Side-chain swaps in a minibinder against a YCII-related protein

The target was a bacterial YCII-related domain-containing protein.

Target sequence: MLYVLHAYDFTDEQALDRRLAARPHHFEGARQLKANGHFVMGGALLSPEGTMIGSMMVVDFEHEQALRQWLDAEPYVTGQVWEKIDIKPFRQADI

Starting binder: SEEFDEAVERMSLEQLRALAEELFADMPPAELRELIEKLGNPELAARMLRFYLREYGRRIANGEMSEEEAERAADIIMAQLDPDNAF

Predicted structure:
Amino acid sequence: MLYVLHAYDFTDEQALDRRLAARPHHFEGARQLKANGHFVMGGALLSPEGTMIGSMMVVDFEHEQALRQWLDAEPYVTGQVWEKIDIKPFRQADI
Amino acid sequence: SEEFDEAVERMSLEQLRALAEELFADMPPAELRELIEKLGNPELAARMLRFYLREYGRRIANGEMSEEEAERAADIIMAQLDPDNAF
């Protein structure tokens, strides 16, 4: 099952420092997801001014429980980078 | 040291870039300048460089980092500054 995540960063003064500290681990985790067939795509969510305000991911897991077990160990979750995460089952259009 | 961190905190973007180029011998000056221009946000660039100089630069300045570790740190910094690697 595909899932789409829209994650939005904390906006406090130290939030960027927490992202910078976690980001190498986040990228390593994403590389492992890709190697295991769980990562479809991802990138930065931007404000209209072009500043990063969060992240988007499309991932493939058997069920929501497996996704949430992975998410609990996510460096941006454990490092308090992402404040709010919206998760929906997702069906890609065939165009 | 605390003195290094305090000095880095007071530096301008130009001073931060020059210090990074001095401490990280494998950081190409032209490429670093291009990434800062591509980012298009001098205050953000300065904040990012201050963070990495405090995380890695202090250890290099004190002789606490091998050449291999310093090379990897330079690669990390350059990748993190690239807005196309945002995620």

All structures and binding effects here were computed, and none was measured in an experiment.

The first mutant carried Q80D in binder helix 5, where Gln80 lay against target Arg23 and hydrogen-bonded to it through both side chain and backbone. It was predicted to bind more tightly and became the current lead. Asp80 formed a salt bridge with Arg23, binder Arg54 formed another with target Asp17, and binder Ile76 met target Pro24. The added charge pairing probably helped.

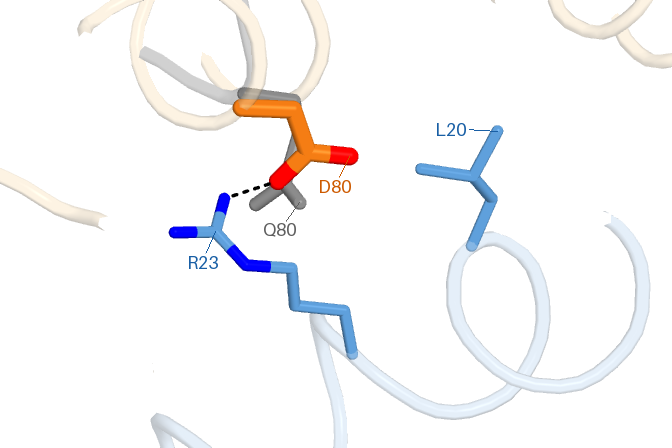
Q80D, with the old side chain gray, the new one orange, and target Leu20 and Arg23 blue. These views use one predicted model apiece and draw its polar contacts as dashes; the description keeps to bonds found in a majority of the models.

R47E reversed the charge of a helix 4 arginine that had paired with target Asp17, touched Leu16 and hydrogen-bonded to the Glu13 backbone. The swap was predicted to be tolerated, with no real change, and was not kept. Glu47 found no steady partner and the binder shifted, bringing its Leu44 onto target Leu20 and its Met48 and Phe51 onto target Pro24. This repacking may have offset the lost contacts.

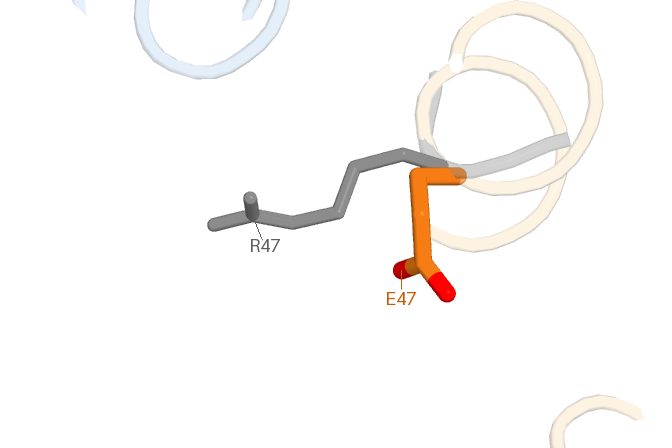
R47E, with the old binder laid onto the new pose and no target residue near enough to draw.

Y52E and F87W came together. Binder Tyr52 only grazed target Leu20, whereas the terminal Phe87 sat among target His26, Phe27, Phe39, Gly42, Gly43, Ser55 and Met57. The pair was inferior by the score and was dropped. No reliable complex emerged. Tryptophan may have been too large for the pocket, or glutamate unwelcome near a leucine.

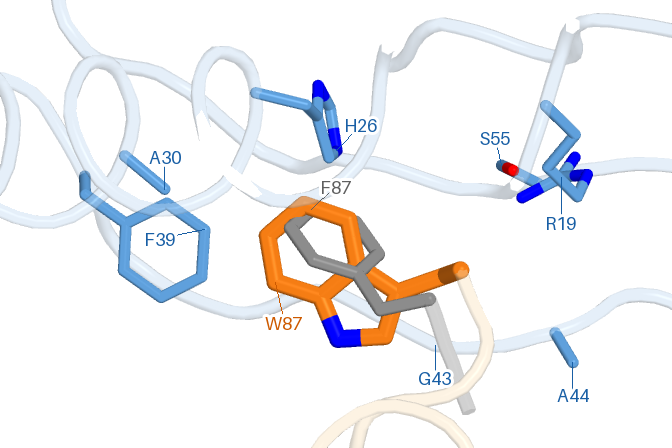
F87W among target Arg19, His26, Ala30, Phe39, Gly43, Ala44 and Ser55.

The next mutant combined E34A, I76A and D80Q. Binder Glu34 had no steady contact, Ile76 rested on target Pro24, and Asp80 paired with target Arg23. Weaker binding was predicted, so the current lead stood. Neither alanine engaged the target, and although Gln80 touched Arg23 and Pro24, the salt bridges from binder positions 54 and 80 were gone. Undoing the earlier gains was the likely cost.

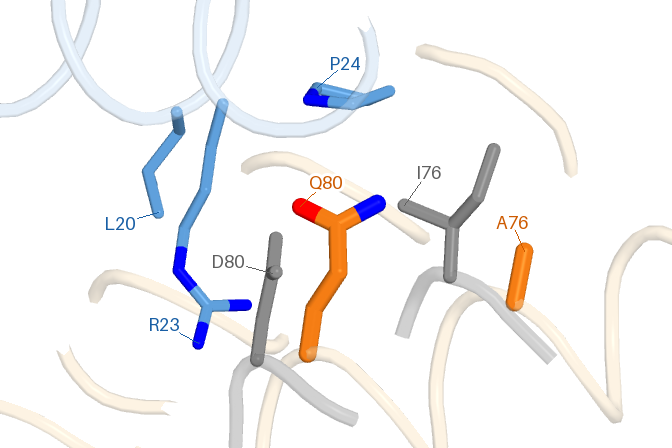
D80Q and I76A beside target Leu20, Arg23 and Pro24.

D80Q was then tried with L44Y and N85L. Binder Leu44 had brushed target Leu16, while Asp80 and the Asn85 backbone both held target Arg23. The combination was predicted to be advantageous, and all three swaps were carried forward. Tyr44 lay against target Leu16 and Thr51 and hydrogen-bonded to the target Met52 backbone. Gln80 regained its hydrogen bonds, and Leu85 skimmed target Phe27. Binder Asn41 also bonded to the target Glu49 backbone, though binder Ile76 left target Pro24. Tyrosine's ring and hydroxyl offered a plausible explanation, but this mutant did not isolate them.

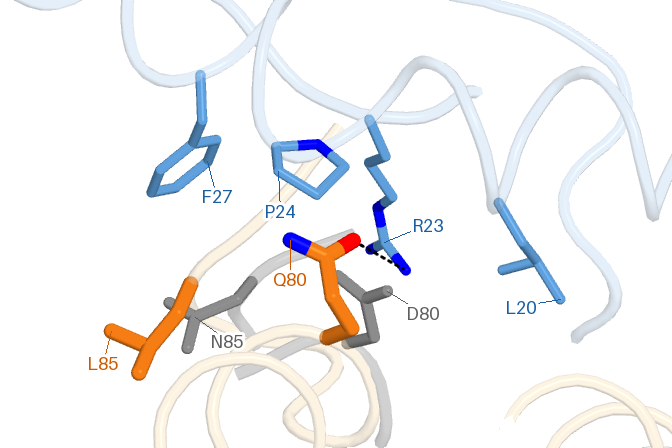
D80Q and N85L with target Leu20, Arg23, Pro24 and Phe27.

L85V and F87M altered the binder's tail, where Leu85 lightly touched target Phe27 and Phe87 filled the largely hydrophobic pocket. Predicted binding was about the same, and neither swap was adopted. Val85 settled against Phe27. Met87 kept target His26, Phe27, Ala30 and Phe39 but lost Gly42, Gly43 and Met57. A flexible nonpolar chain apparently stood in for the ring, perhaps with help from valine.

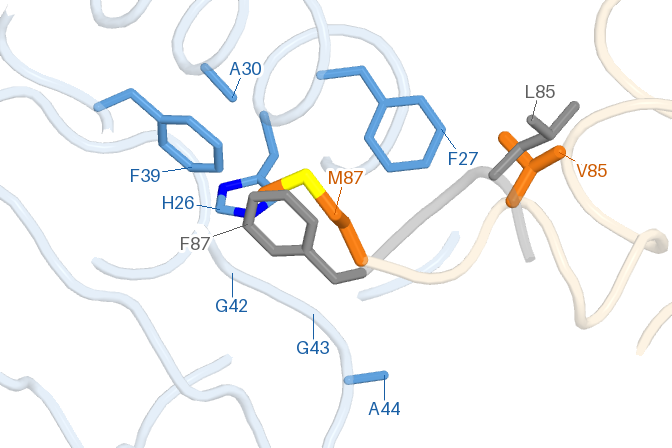
F87M and L85V with target His26, Phe27, Ala30, Phe39, Gly42, Gly43 and Ala44.

Q80E put an acid in place of the glutamine hydrogen-bonded to target Arg23. It was predicted to be damaging and was set aside. Glu80 made a salt bridge with Arg23 but lost glutamine's hydrogen bonds. Aspartate had made the same trade favorably in an earlier background, so charge alone seemed insufficient, and side-chain length or the surrounding swaps may have mattered.

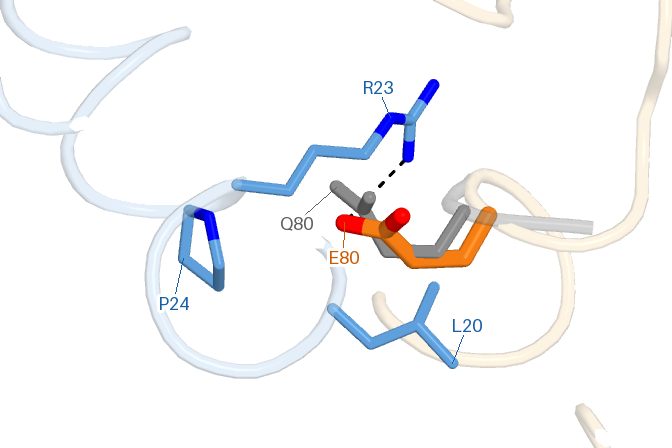
Q80E near target Leu20, Arg23 and Pro24.

R47W replaced the binder arginine that spanned target Glu13, Leu16 and Asp17. This mutant was far inferior by the score and was discarded. It could not be placed on the target with confidence. Since glutamate had been tolerated here, the bulky indole was a likelier cause than the missing positive charge.

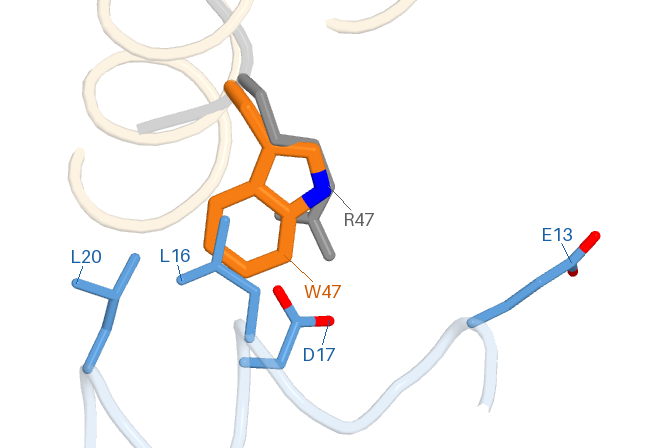
R47W laid onto the earlier design's pose, with target Glu13, Leu16, Asp17 and Leu20.

L39Q and A86Y followed. Binder Leu39, in helix 3, had no steady contact, and Ala86, in the tail, just reached target Arg23, Phe27 and Ala44. With tighter binding predicted, this became the current lead. Gln39 stayed off the interface, Tyr86 covered target Leu46 and Met52, and binder Tyr52 closed onto target Leu20. Burying more nonpolar surface probably helped, although the two swaps were not tested separately.

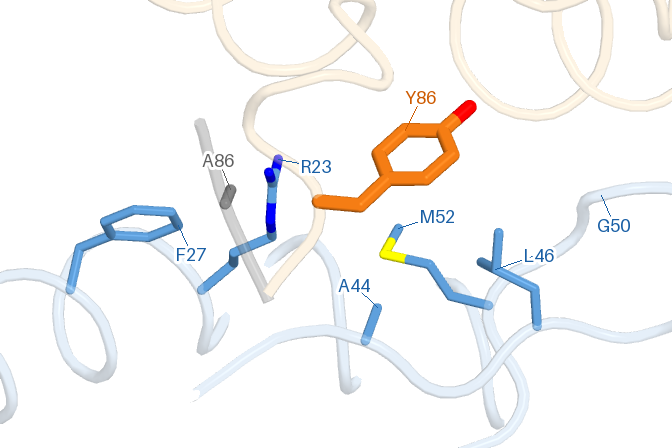
A86Y with target Arg23, Phe27, Ala44, Leu46, Gly50 and Met52.

Y44L, L85N and Y86A restored three starting residues. Binder Tyr44 had engaged target Leu16, Thr51 and Met52, the Leu85 backbone had bonded to target Arg23, and Tyr86 had covered target Leu46 and Met52. The mutant was predicted to bind much more weakly and was not kept. Asn85 retained the Arg23 bond and touched target Phe27, and Ala86 made a backbone bond with target Ala44, but Leu44 hardly reached the target. Losing the packing of both rings seemed the main cost.

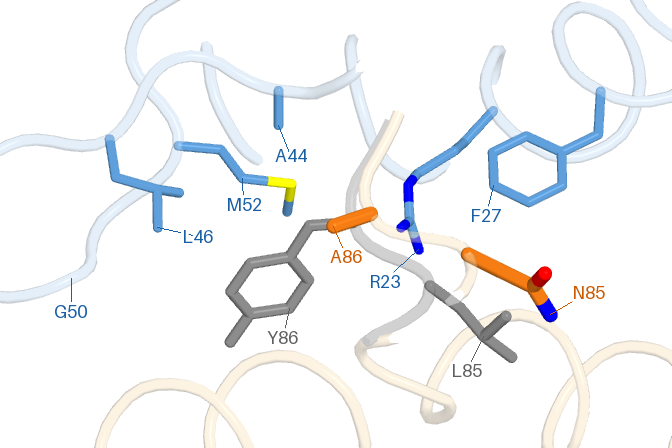
Y86A and L85N with target Arg23, Phe27, Ala44, Leu46, Gly50 and Met52.

Y52M exchanged the helix 4 tyrosine that leaned on target Leu20. It was superior by the score and joined the current lead. The new methionine made no steady target contact, while binder Gln80 gained a hydrogen bond to the Leu20 backbone. Removing the ring may have let the binder settle better, but the contacts at position 52 did not explain the gain.

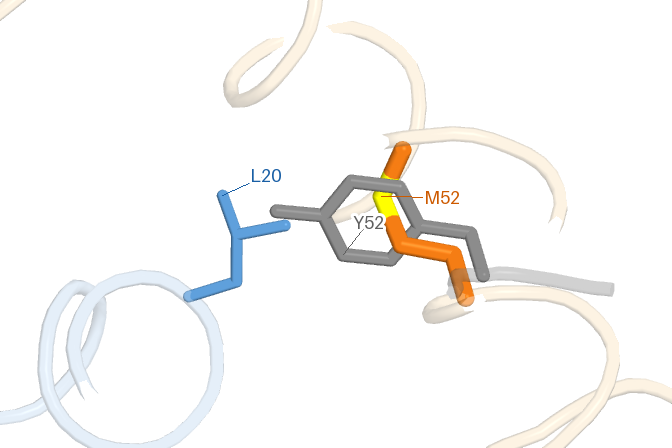
Y52M next to target Leu20.

N41Y, Y44Q and D82N were made together. Binder Asn41 had bonded to the target Glu49 backbone, Tyr44 had held target Leu16, Thr51 and Met52, and Asp82 had grazed target Arg23. The set was predicted to be severely damaging, leaving the current lead in place. No dependable binding mode was found. Disrupting the neighboring backbone bonds from binder positions 41 and 44 was a plausible cause.

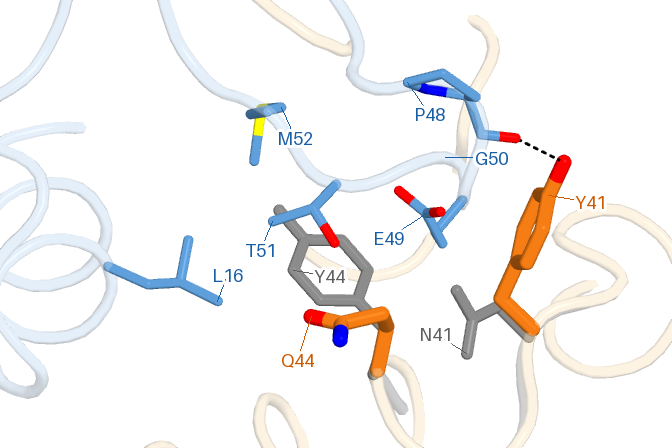
Y44Q and N41Y with target Leu16, Pro48, Glu49, Gly50, Thr51 and Met52.

Another mutant carried N41L, F51S and L85T. Binder Asn41 and the Leu85 backbone had bonded to target Glu49 and Arg23, respectively, and Phe51 had lain across target Asp17, Leu20 and Ala21. It was far inferior by the score and was dropped. Its placement was uncertain. Leucine lacks asparagine's polar amide and serine covers far less than a phenyl ring, so either loss could have contributed.

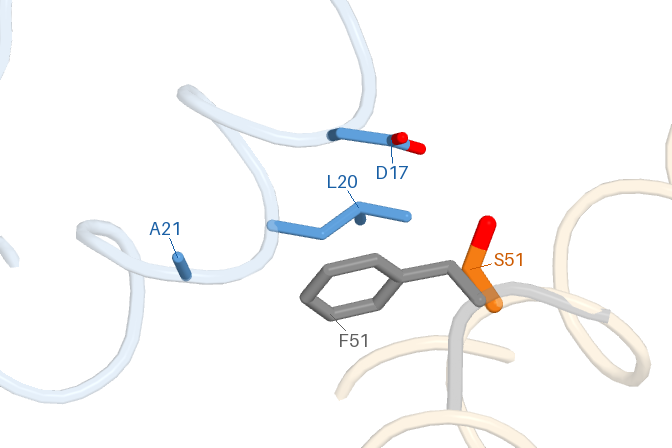
F51S laid onto the earlier design's pose, with target Asp17, Leu20 and Ala21.

R47H, F51I and Y86K changed binder Arg47 and Phe51, which both met the target helix around Asp17, and Tyr86, which rested on target Leu46 and Met52. Much weaker binding was predicted, and the swaps were rejected. The model gave no trustworthy complex. A charged lysine on a nonpolar patch and poorer packing along the helix were both possible reasons.

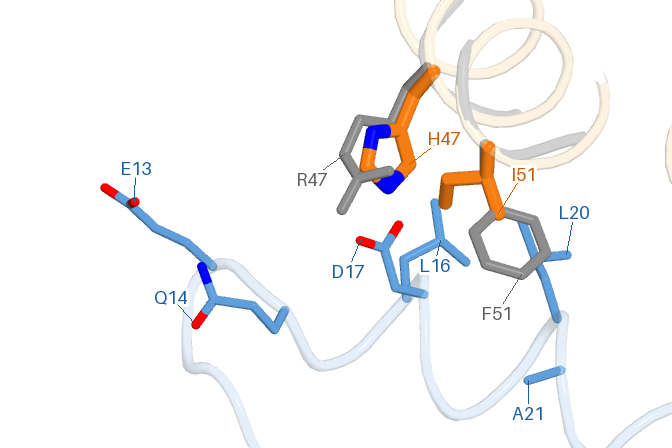
F51I and R47H laid onto the earlier design's pose, with target Glu13, Gln14, Leu16, Asp17, Leu20 and Ala21.

M48G and R54L lay in binder helix 4, where Met48 touched target Leu20 and Arg54 paired with target Asp17. The pair was predicted to be strongly damaging and went no further. No convincing pose remained. Glycine removed a nonpolar side chain and may have loosened the helix, while leucine could not form the salt bridge.

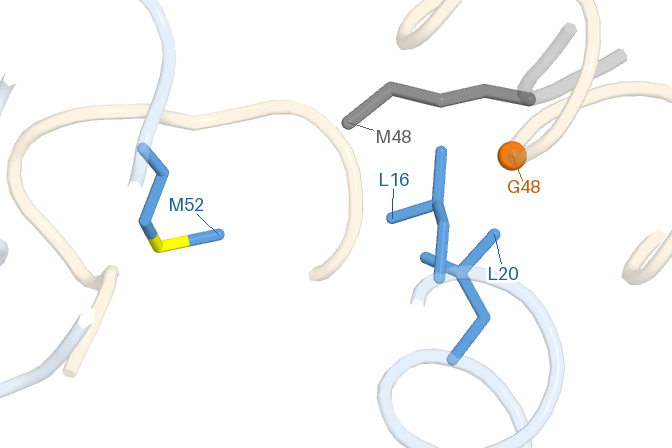
M48G with target Leu16, Leu20 and Met52.

Y44Q alone replaced the binder tyrosine that lay on target Leu16 and Thr51 and bonded to the Met52 backbone. The mutant was predicted to bind far more weakly, so the current lead stayed. Gln44 kept only Thr51, and binder Asn41 lost its bond to target Glu49. This single swap suggested that a polar group was not enough here without the ring's reach and surface.

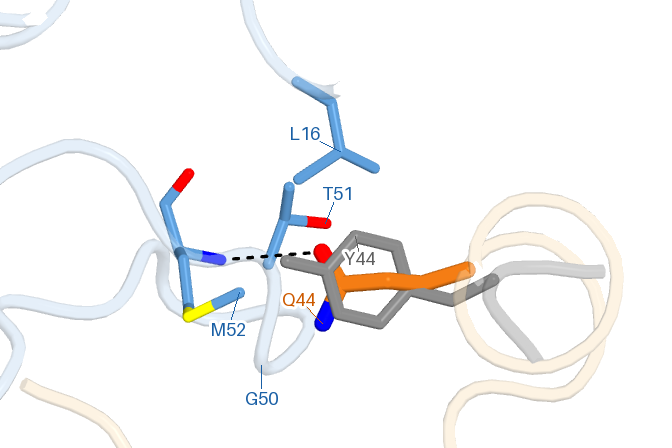
Y44Q with target Leu16, Gly50, Thr51 and Met52.

The best design overall carried L39Q, L44Y, Y52M, N85L and A86Y, and was predicted to bind far more tightly than the start.

Final binder: SEEFDEAVERMSLEQLRALAEELFADMPPAELRELIEKQGNPEYAARMLRFMLREYGRRIANGEMSEEEAERAADIIMAQLDPDLYF

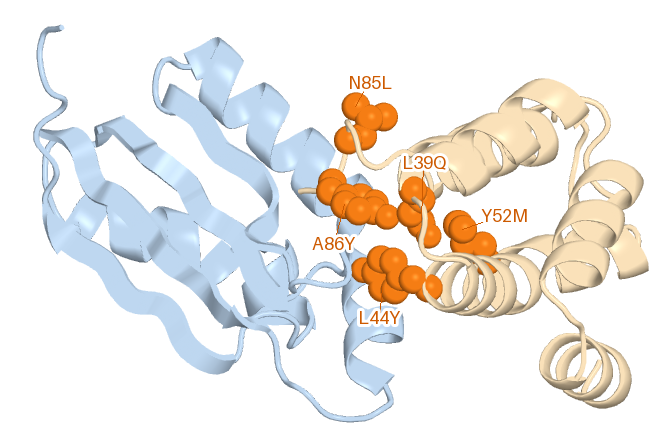
The whole final complex, with the target pale blue, the binder pale orange and side chains that differ from the start as orange spheres.

Against this target, the predictions favored aromatic packing supported by hydrogen bonds. The clearest preference was tyrosine at binder position 44, reaching target Leu16, Thr51 and the Met52 backbone, with binder Asn41 bonding to target Glu49 nearby. Combined swaps suggested keeping large nonpolar residues at binder positions 48 and 51 over target Leu20, arginine at 54 opposite target Asp17, and tyrosine at 86 over target Leu46 and Met52. The pocket around target Phe27 and Phe39 suited phenylalanine at 87, or methionine alongside binder Val85. Target Arg23 was served by the tail's backbone and by glutamine at 80, with aspartate preferred in the starting background. The predictions disfavored glutamine at 44, glutamate at 80 and tryptophan at 47 and, less certainly, glycine at 48, lysine at 86 and tryptophan at 87.